Scientist: The binder covers a largely helical surface, rich in arginines and bordered by a proline-rich loop, on a low molecular weight phosphatase family protein from Microbacterium testaceum.

The target sequence is MLNILVVCTGNICRSPLVERLLTNHLVDIPVRVASAGTRARAGAPMTPEATHMALQNGCEPEGVARHTATLLDAGALSWADWTIAMDRSHRRQIVELQPGLMSRAFTLRELARLVEGVNDDTLLEIARRSGDASAGGRAAEMLTFAATRRGVVEPPASPEDDDVVDPYRRSGTTYERSTSQILSALPTVERLARLAVRDVARERIG

The starting 82-residue minibinder is LLKMVMNMVQNLVWDYGLSEEQVKKIKELAEKYEKEYKKGLVFKEGAAIKDKDNILYYNIKIVDIKTGEVIESQDFSLGKVQ

Here is the predicted structure of the unmutated complex.
Amino acid sequence: MLNILVVCTGNICRSPLVERLLTNHLVDIPVRVASAGTRARAGAPMTPEATHMALQNGCEPEGVARHTATLLDAGALSWADWTIAMDRSHRRQIVELQPGLMSRAFTLRELARLVEGVNDDTLLEIARRSGDASAGGRAAEMLTFAATRRGVVEPPASPEDDDVVDPYRRSGTTYERSTSQILSALPTVERLARLAVRDVARERIG
Amino acid sequence: LLKMVMNMVQNLVWDYGLSEEQVKKIKELAEKYEKEYKKGLVFKEGAAIKDKDNILYYNIKIVDIKTGEVIESQDFSLGKVQ
Repeated sequence: MLNILVVCTGNICRSPLVERLLTNHLVDIPVRVASAGTRARAGAPMTPEATHMALQNGCEPEGVARHTATLLDAGALSWADWTIAMDRSHRRQIVELQPGLMSRAFTLRELARLVEGVNDDTLLEIARRSGDASAGGRAAEMLTFAATRRGVVEPPASPEDDDVVDPYRRSGTTYERSTSQILSALPTVERLARLAVRDVARERIG
Repeated sequence: LLKMVMNMVQNLVWDYGLSEEQVKKIKELAEKYEKEYKKGLVFKEGAAIKDKDNILYYNIKIVDIKTGEVIESQDFSLGKVQ
């Protein structure tokens, strides 16, 4: 079982949308996705605009309707095999709570940028370096590798290029832009997740 | 090695506002090891540490690619956090 935590500020716009999209797209593999906010008000639902984006992109209505915001804490970070931030400020706040994640917490768009040029065979070979062959161990190897890519891949032109824009209290156009940024980067998380659980999910008779 | 360090330092400048002095010290460290160990070394970020006064420390490592041996490990203060 691979545990993915997605983090934004309020846990009502960006991170719940990512949680719902990943849950929908990864239903066929042993993955759990959760989300939290660095300044969430516990119990708050997704905004109407984020709800619309989720439904428009095929998320299950019951899951969207049931979402309640959760404040990020050390327990959530300890539960996660992967911690994915929506922007650089969220990554900083993750590290403040758990400094050991400094090299292993990524923004969604950063992660996509760092591994875009790496083929599946290389990623699978990296995942197989895990001695315990668990999904968590393979996932840890993959993010350790992604962290080394920070030294090899050129930084973006500006720091905001690794961010998903915050749509909270902004226009429908900003919500569409935020969603587009998510959808563009999300396949990388899905690709990494599928490679991480590939050998773990297989049953062997013998 | 120097290229790797400068790429990673850019993120620290953006995220934590590293001082020019800190950047210079990190660059000097990378230059030292590039000169002495032209190949087979890589720059890695280690685990950060938060002390009892809520001072966050960034850790850098110089690692031998072939052996995995940590040749150098240094902490740099990123300042007080919550």

Colleague: Its first helix lies against the arginines and the loop, while its strands cover a neighbouring patch. All the structures and binding changes here are computed, not measured in a lab.

Scientist: Counting only mutants that improve binding, does Met4Gln with Gln82Met qualify?

Colleague: It doesn't; predicted binding is flat. Helix position 4 rests against target Gly151 with either side chain, and the binder's terminal residue still only grazes target Glu96. Binder Leu78 settles against target Met102, without apparent benefit.

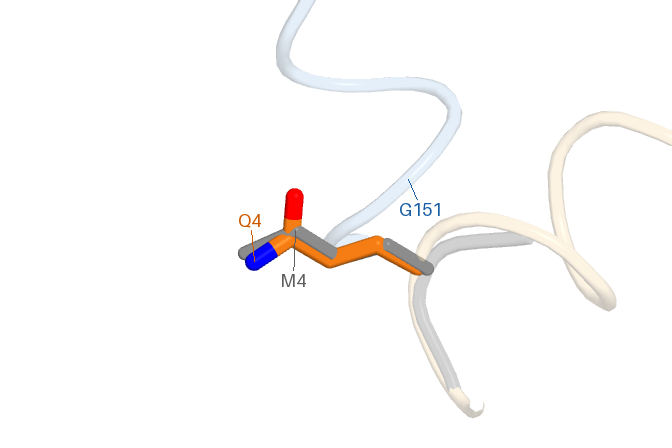
Met4Gln beside target Gly151, with the old side chain gray, the new one orange and target residues blue. Here and below, any dashes link polar atoms that lie close in one sampled model; the text follows the consensus of the predictions, so the two can differ.

Scientist: What happens if I introduce Asp15Asn in the helix and Leu78Glu in the third strand?

Colleague: Predicted binding decreases sharply, and the binder can no longer be placed reliably. Asp15 forms salt bridges with target Arg88 and Arg91, which neutral asparagine cannot do. Glu78 puts a charge where leucine skims the target's hydrophobic Met102. Either replacement could contribute.

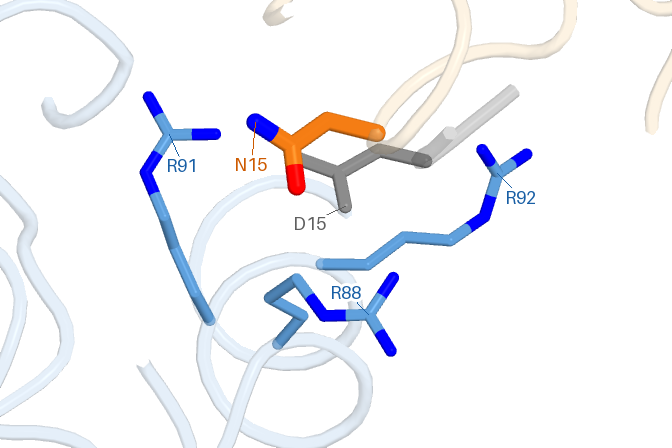
Asp15Asn with target Arg88, Arg91 and Arg92.

Scientist: Would Asn7Tyr with Asn11Glu, both in the helix, hurt the binder's grip?

Colleague: No, predicted binding holds steady. Tyr7 gives up a hydrogen bond to the target's Gly151 backbone but lies along the stretch from there to Pro155. Glu11 trades a hydrogen bond to target Arg88 for salt bridges with Arg88, Arg91 and Arg113, yet sits near the target's negative Glu110 and Asp162. Binder Lys3 also loses its salt bridge to target Glu154. Gains and costs may cancel.

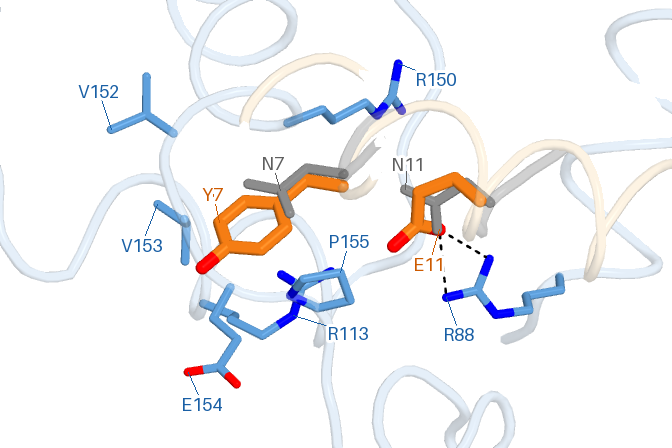
Asn7Tyr and Asn11Glu with target Arg88, Arg113, Arg150 and Val152 through Pro155.

Scientist: Does Asp15Asn alone make this a weaker binder?

Colleague: Yes, it is predicted to be weaker. Asparagine has nearly the same shape, but only brushes target Arg88, Arg91 and Arg92. The salt bridges go, and binder Asn11 and Trp14 lose hold of Arg88 too. The negative charge seems to organize this part of the interface.

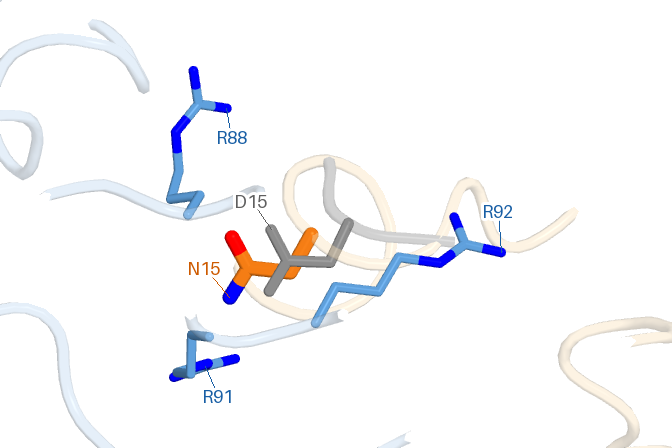
Asp15Asn beside target Arg88, Arg91 and Arg92.

Scientist: Does Tyr16Leu with Ile49Gln qualify as an improvement?

Colleague: It doesn't; computed binding is level. In the helix, Leu16 keeps tyrosine's contact with target Arg92, hydrogen-bonds to it through the backbone and reaches target Met102. Strand position 49 stays at the fringe of target Pro99. Binder Asp15 now sits close to the like-charged target Glu110, which might offset any gain.

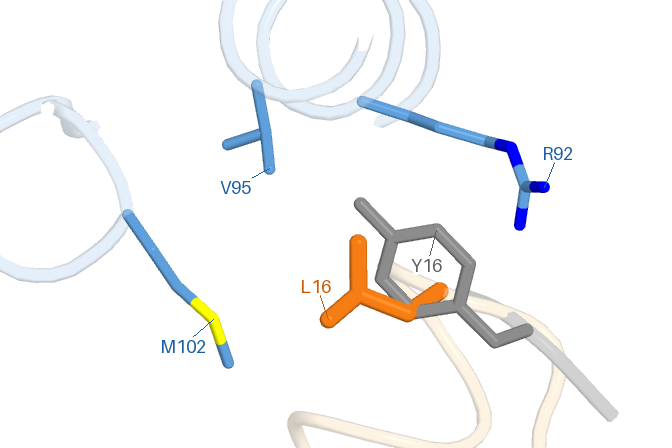
Tyr16Leu with target Arg92, Val95 and Met102.

Scientist: What does Trp14Ile do to binding?

Colleague: Predicted binding decreases. From the helix, the broad tryptophan ring spans target Arg88, Pro155, Pro156, Ser158 and Pro159. Isoleucine reaches only Arg88 and Pro159, and binder Lys3, Asn7 and Asn11 lose contacts as well. Prolines stack well against aromatic rings, so hydrophobicity alone is probably not enough here.

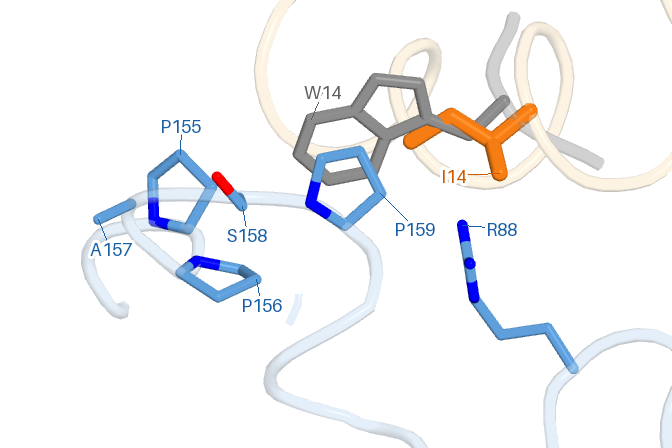
Trp14Ile with target Arg88 and Pro155 through Pro159.

Scientist: Would Met4Glu loosen the grip?

Colleague: No, binding is expected to hold steady. Glutamate keeps the contact with target Gly151 and adds Val152, but its charge finds no salt-bridge partner.

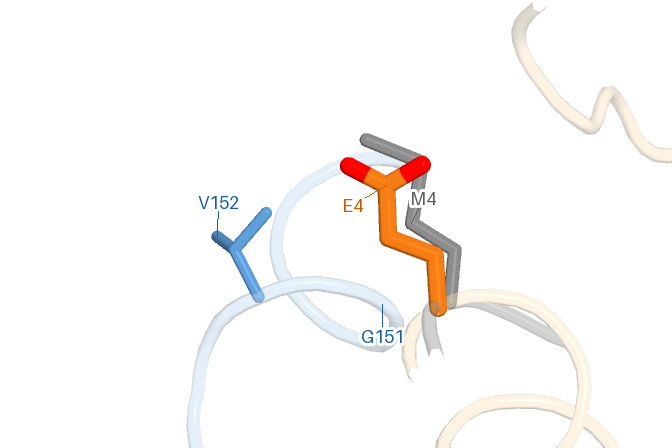
Met4Glu with target Gly151 and Val152.

Scientist: And is Met4Thr a weaker binder?

Colleague: Not weaker, just equivalent in the prediction. Short, branched threonine still meets target Gly151. Glycine has no side chain to fit around, which may explain why such different residues serve equally well.

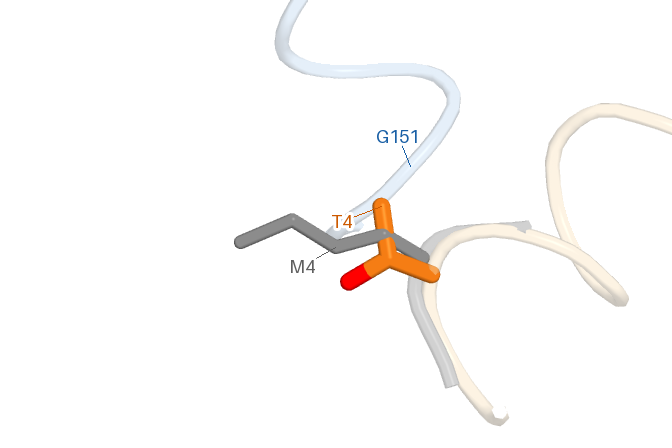
Met4Thr beside target Gly151.

Scientist: Does Asn7Ser make the cut for better binding?

Colleague: It doesn't; predicted binding is unchanged. Serine's hydroxyl bonds to the target backbone at Arg150 and Val153 instead of Gly151, and the Pro155 contact goes. Binder Asn11 gains hydrogen bonds to target Arg91 and Glu110. One polar network seems to substitute for another.

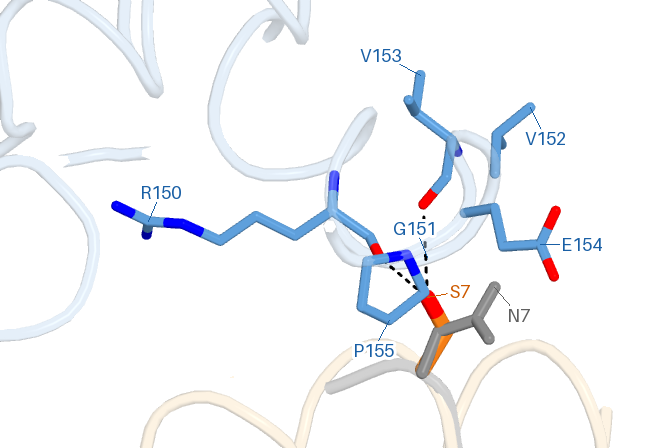
Asn7Ser with target Arg150 through Pro155.

Scientist: Suppose I introduce Gln10Tyr in the helix. What happens?

Colleague: Modelled binding stays put. Glutamine meets target Pro155, while tyrosine also covers Pro156 and Pro159 and hydrogen-bonds to the Pro156 backbone. But binder Trp14 loses target Arg88 and Pro155, and binder Asn11 switches from target Arg88 to Glu110. The two aromatic side chains may compete for the same surface.

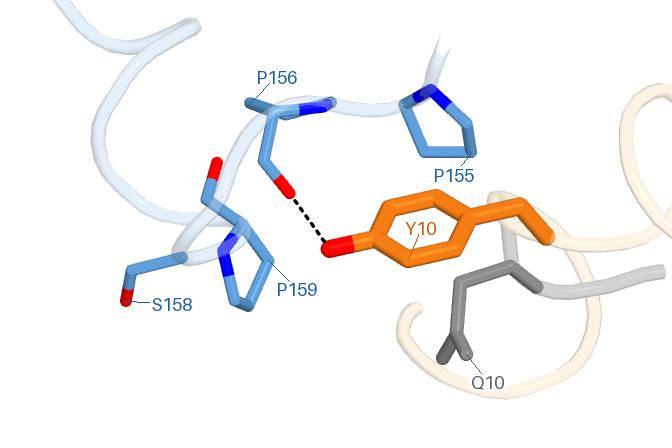
Gln10Tyr with target Pro155, Pro156, Ser158 and Pro159.

Scientist: Would Ala48Met, in the first strand, hurt the grip?

Colleague: No, it is predicted to improve it, and this mutant becomes the baseline. Alanine touches target Pro99 and Met102; methionine keeps both and extends to Val95. Its flexible, nonpolar chain probably fills this hydrophobic patch better, even though binder Tyr58 loses contact with Met102.

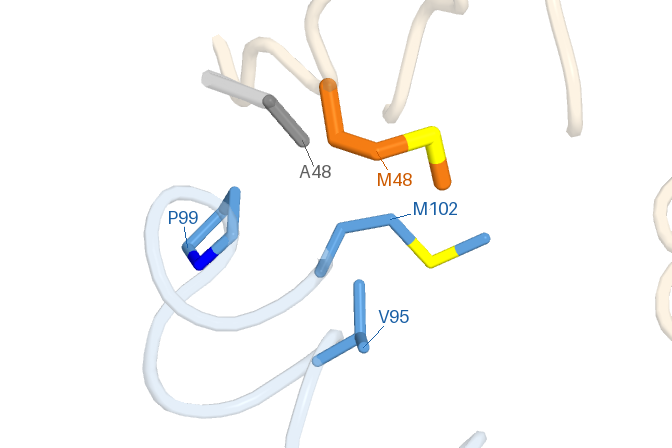
Ala48Met with target Val95, Pro99 and Met102.

Scientist: With Met48 in place, do Lys3Phe and Asn7Gln together weaken binding?

Colleague: Yes, the predicted weakening is large. Phe3 cannot make lysine's salt bridge to target Glu154 and only grazes Gly151. Gln7 loses the hydrogen bond to that glycine's backbone and sits loosely by the loop. Binder Met8 also leaves target Arg150, though binder Tyr58 regains target Met102. This end of the helix appears to loosen, but neither replacement can be singled out.

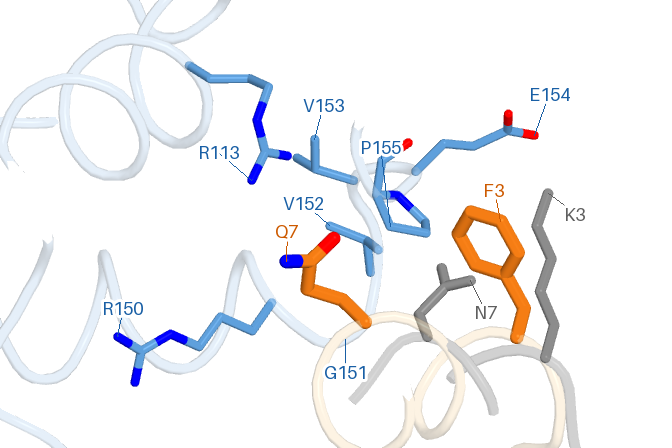
Lys3Phe and Asn7Gln with target Arg113 and Arg150 through Pro155.

Scientist: Does Tyr16Trp qualify as a gain?

Colleague: It qualifies; predicted binding goes up, so Trp16 joins Met48 in the baseline. Tyrosine leans on target Arg92, whereas tryptophan also covers Val95, Glu96 and Met102 and hydrogen-bonds to Glu96. Binder Lys50 gains contact with target Pro99. The mutant with Leu16 also reached Met102 without improving, so the larger ring's hold on Val95 and Glu96 is the likelier reason.

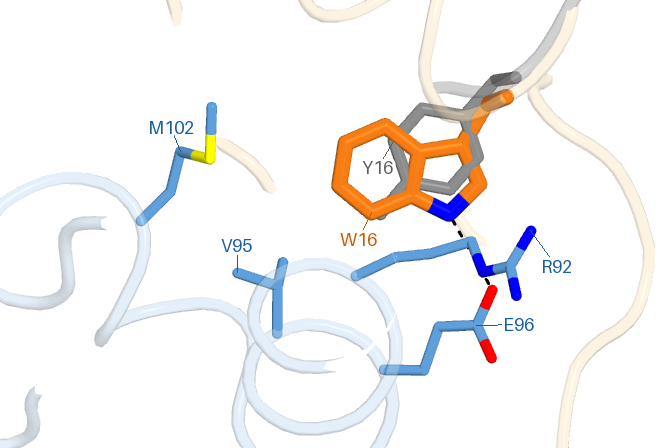
Tyr16Trp with target Arg92, Val95, Glu96 and Met102.

Scientist: What happens with Trp14Lys and Met48Val?

Colleague: Predicted binding falls steeply. Lys14 makes no lasting contact where tryptophan joined target Arg88 to the prolines, and its positive charge may be unwelcome there. Val48 loses target Val95 and Met102 and scarcely reaches Pro99. The binder shifts, its Asn11 moving from target Arg88 to Arg113 and Arg150. Both replacements remove nonpolar surface, and their shares of the loss can't be separated.

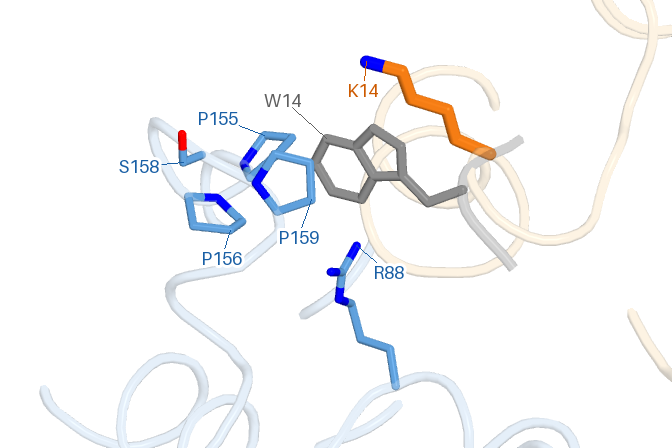
Trp14Lys with target Arg88, Pro155, Pro156, Ser158 and Pro159.

Scientist: Would Asn7Gln with Asp15Glu hurt the grip?

Colleague: Yes, it is expected to weaken binding. Yet Gln7 hydrogen-bonds to the target backbone at Gly151 and Val153, and Glu15 keeps the salt bridges to target Arg88 and Arg91 while touching Arg92. The losses lie elsewhere: binder Gln10, Trp14 and Lys50 leave target Pro155, Ser158 and Pro99, respectively. Each new side chain is one carbon longer, which may disturb the overall fit.

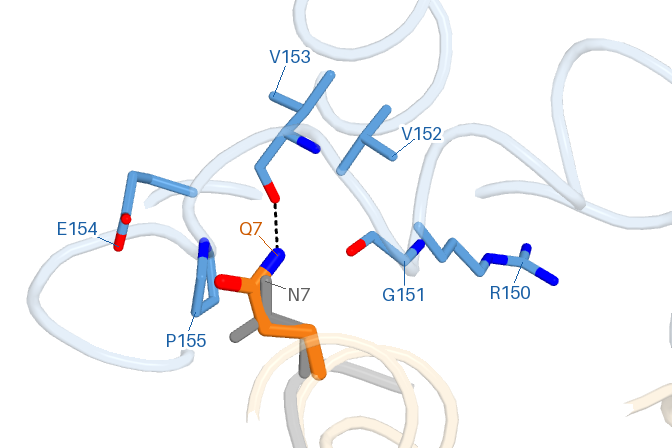
Asn7Gln with target Arg150 through Pro155.

Scientist: Does Asn7Gln with Asn11Gln give a weaker binder?

Colleague: Yes, a weaker one in the prediction. Gln7 again bonds to the target backbone but loses Pro155. Gln11 leaves target Arg88, lying against Arg91 and Met102 and hydrogen-bonding to Arg150. Binder Lys3 and Gln10 lose their loop contacts, and binder Trp14 trades packing against target Arg88 for a backbone hydrogen bond. Every mutant with Gln7 fares worse, which makes it suspect, though it never appears alone.

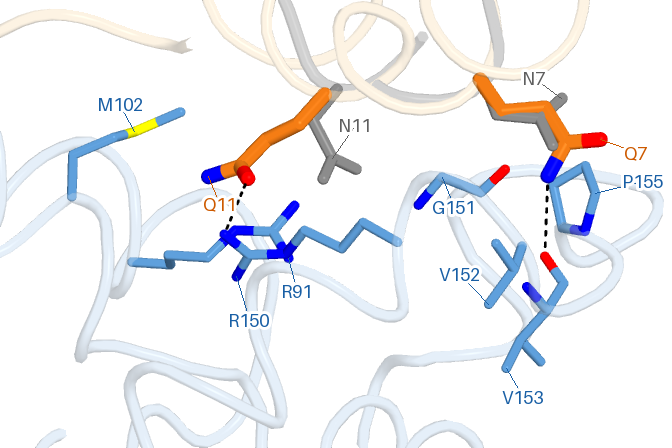
Asn7Gln and Asn11Gln with target Arg91, Met102, Arg150 through Val153, and Pro155.

Scientist: Do Gly46Glu and Gln74Glu, in the first and third strands, qualify as an improvement?

Colleague: They do; predicted binding rises, and both enter the baseline. Neither position has a stable target contact before or after, and binder Met8 loses target Gly151, so contacts don't explain the gain. Extra negative charge might suit this arginine-rich surface, or replacing glycine might steady the strand, but both are guesses.

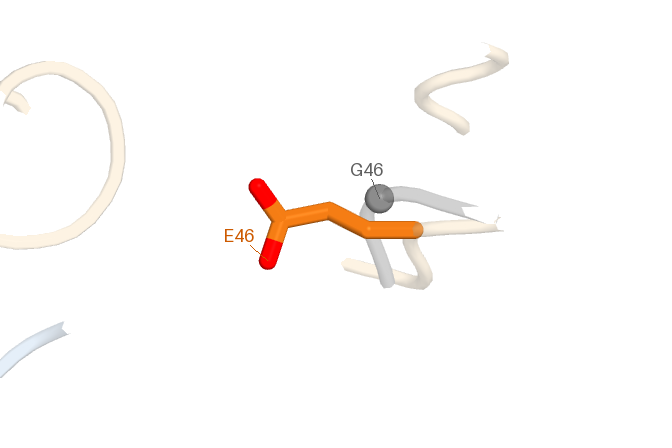
Gly46Glu, with no target residue near enough to be drawn.

Scientist: Which design is best overall?

Colleague: The one carrying Tyr16Trp, Gly46Glu, Ala48Met and Gln74Glu. Its predicted binding is far better than the starting design's, and its interface is modelled with confidence.

Its sequence is LLKMVMNMVQNLVWDWGLSEEQVKKIKELAEKYEKEYKKGLVFKEEAMIKDKDNILYYNIKIVDIKTGEVIESEDFSLGKVQ

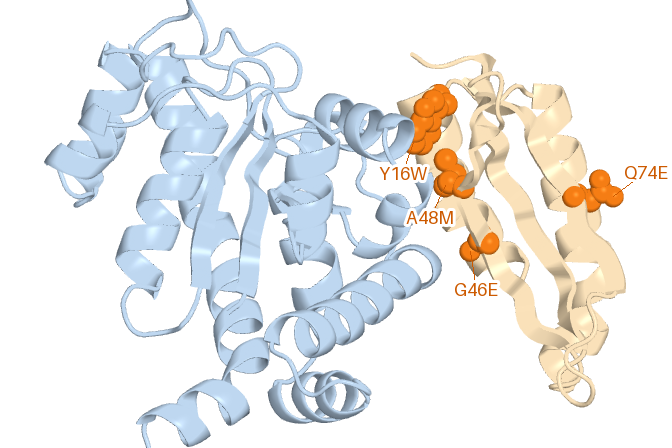
The whole final complex, with the target pale blue, the binder pale orange and side chains that differ from the start as orange spheres.

Scientist: So what does this target want from a binder?

Colleague: The predictions favor a negative charge at binder position 15, preferably aspartate, facing target Arg88 and Arg91, and a broad aromatic ring at 14 linking Arg88 to the prolines. They also favor filling the patch around target Val95, Glu96, Pro99 and Met102, with tryptophan at binder position 16 and a long nonpolar side chain such as methionine at 48. Asparagines at binder positions 7 and 11 supply hydrogen bonds to the target's Gly151 backbone and Arg88, though some alternatives do as well. Position 4 is tolerant, and the glutamates at 46 and 74 are favored as a pair, for uncertain reasons.

Scientist: And what should a design avoid?

Colleague: The predictions argue against neutralizing binder position 15 or shrinking 14. Less firmly, because these replacements come only in pairs, they disfavor shortening 48 or placing glutamine at 7. Added contacts alone are a poor guide: a side chain that gains its own while displacing its neighbours' may leave predicted binding no better.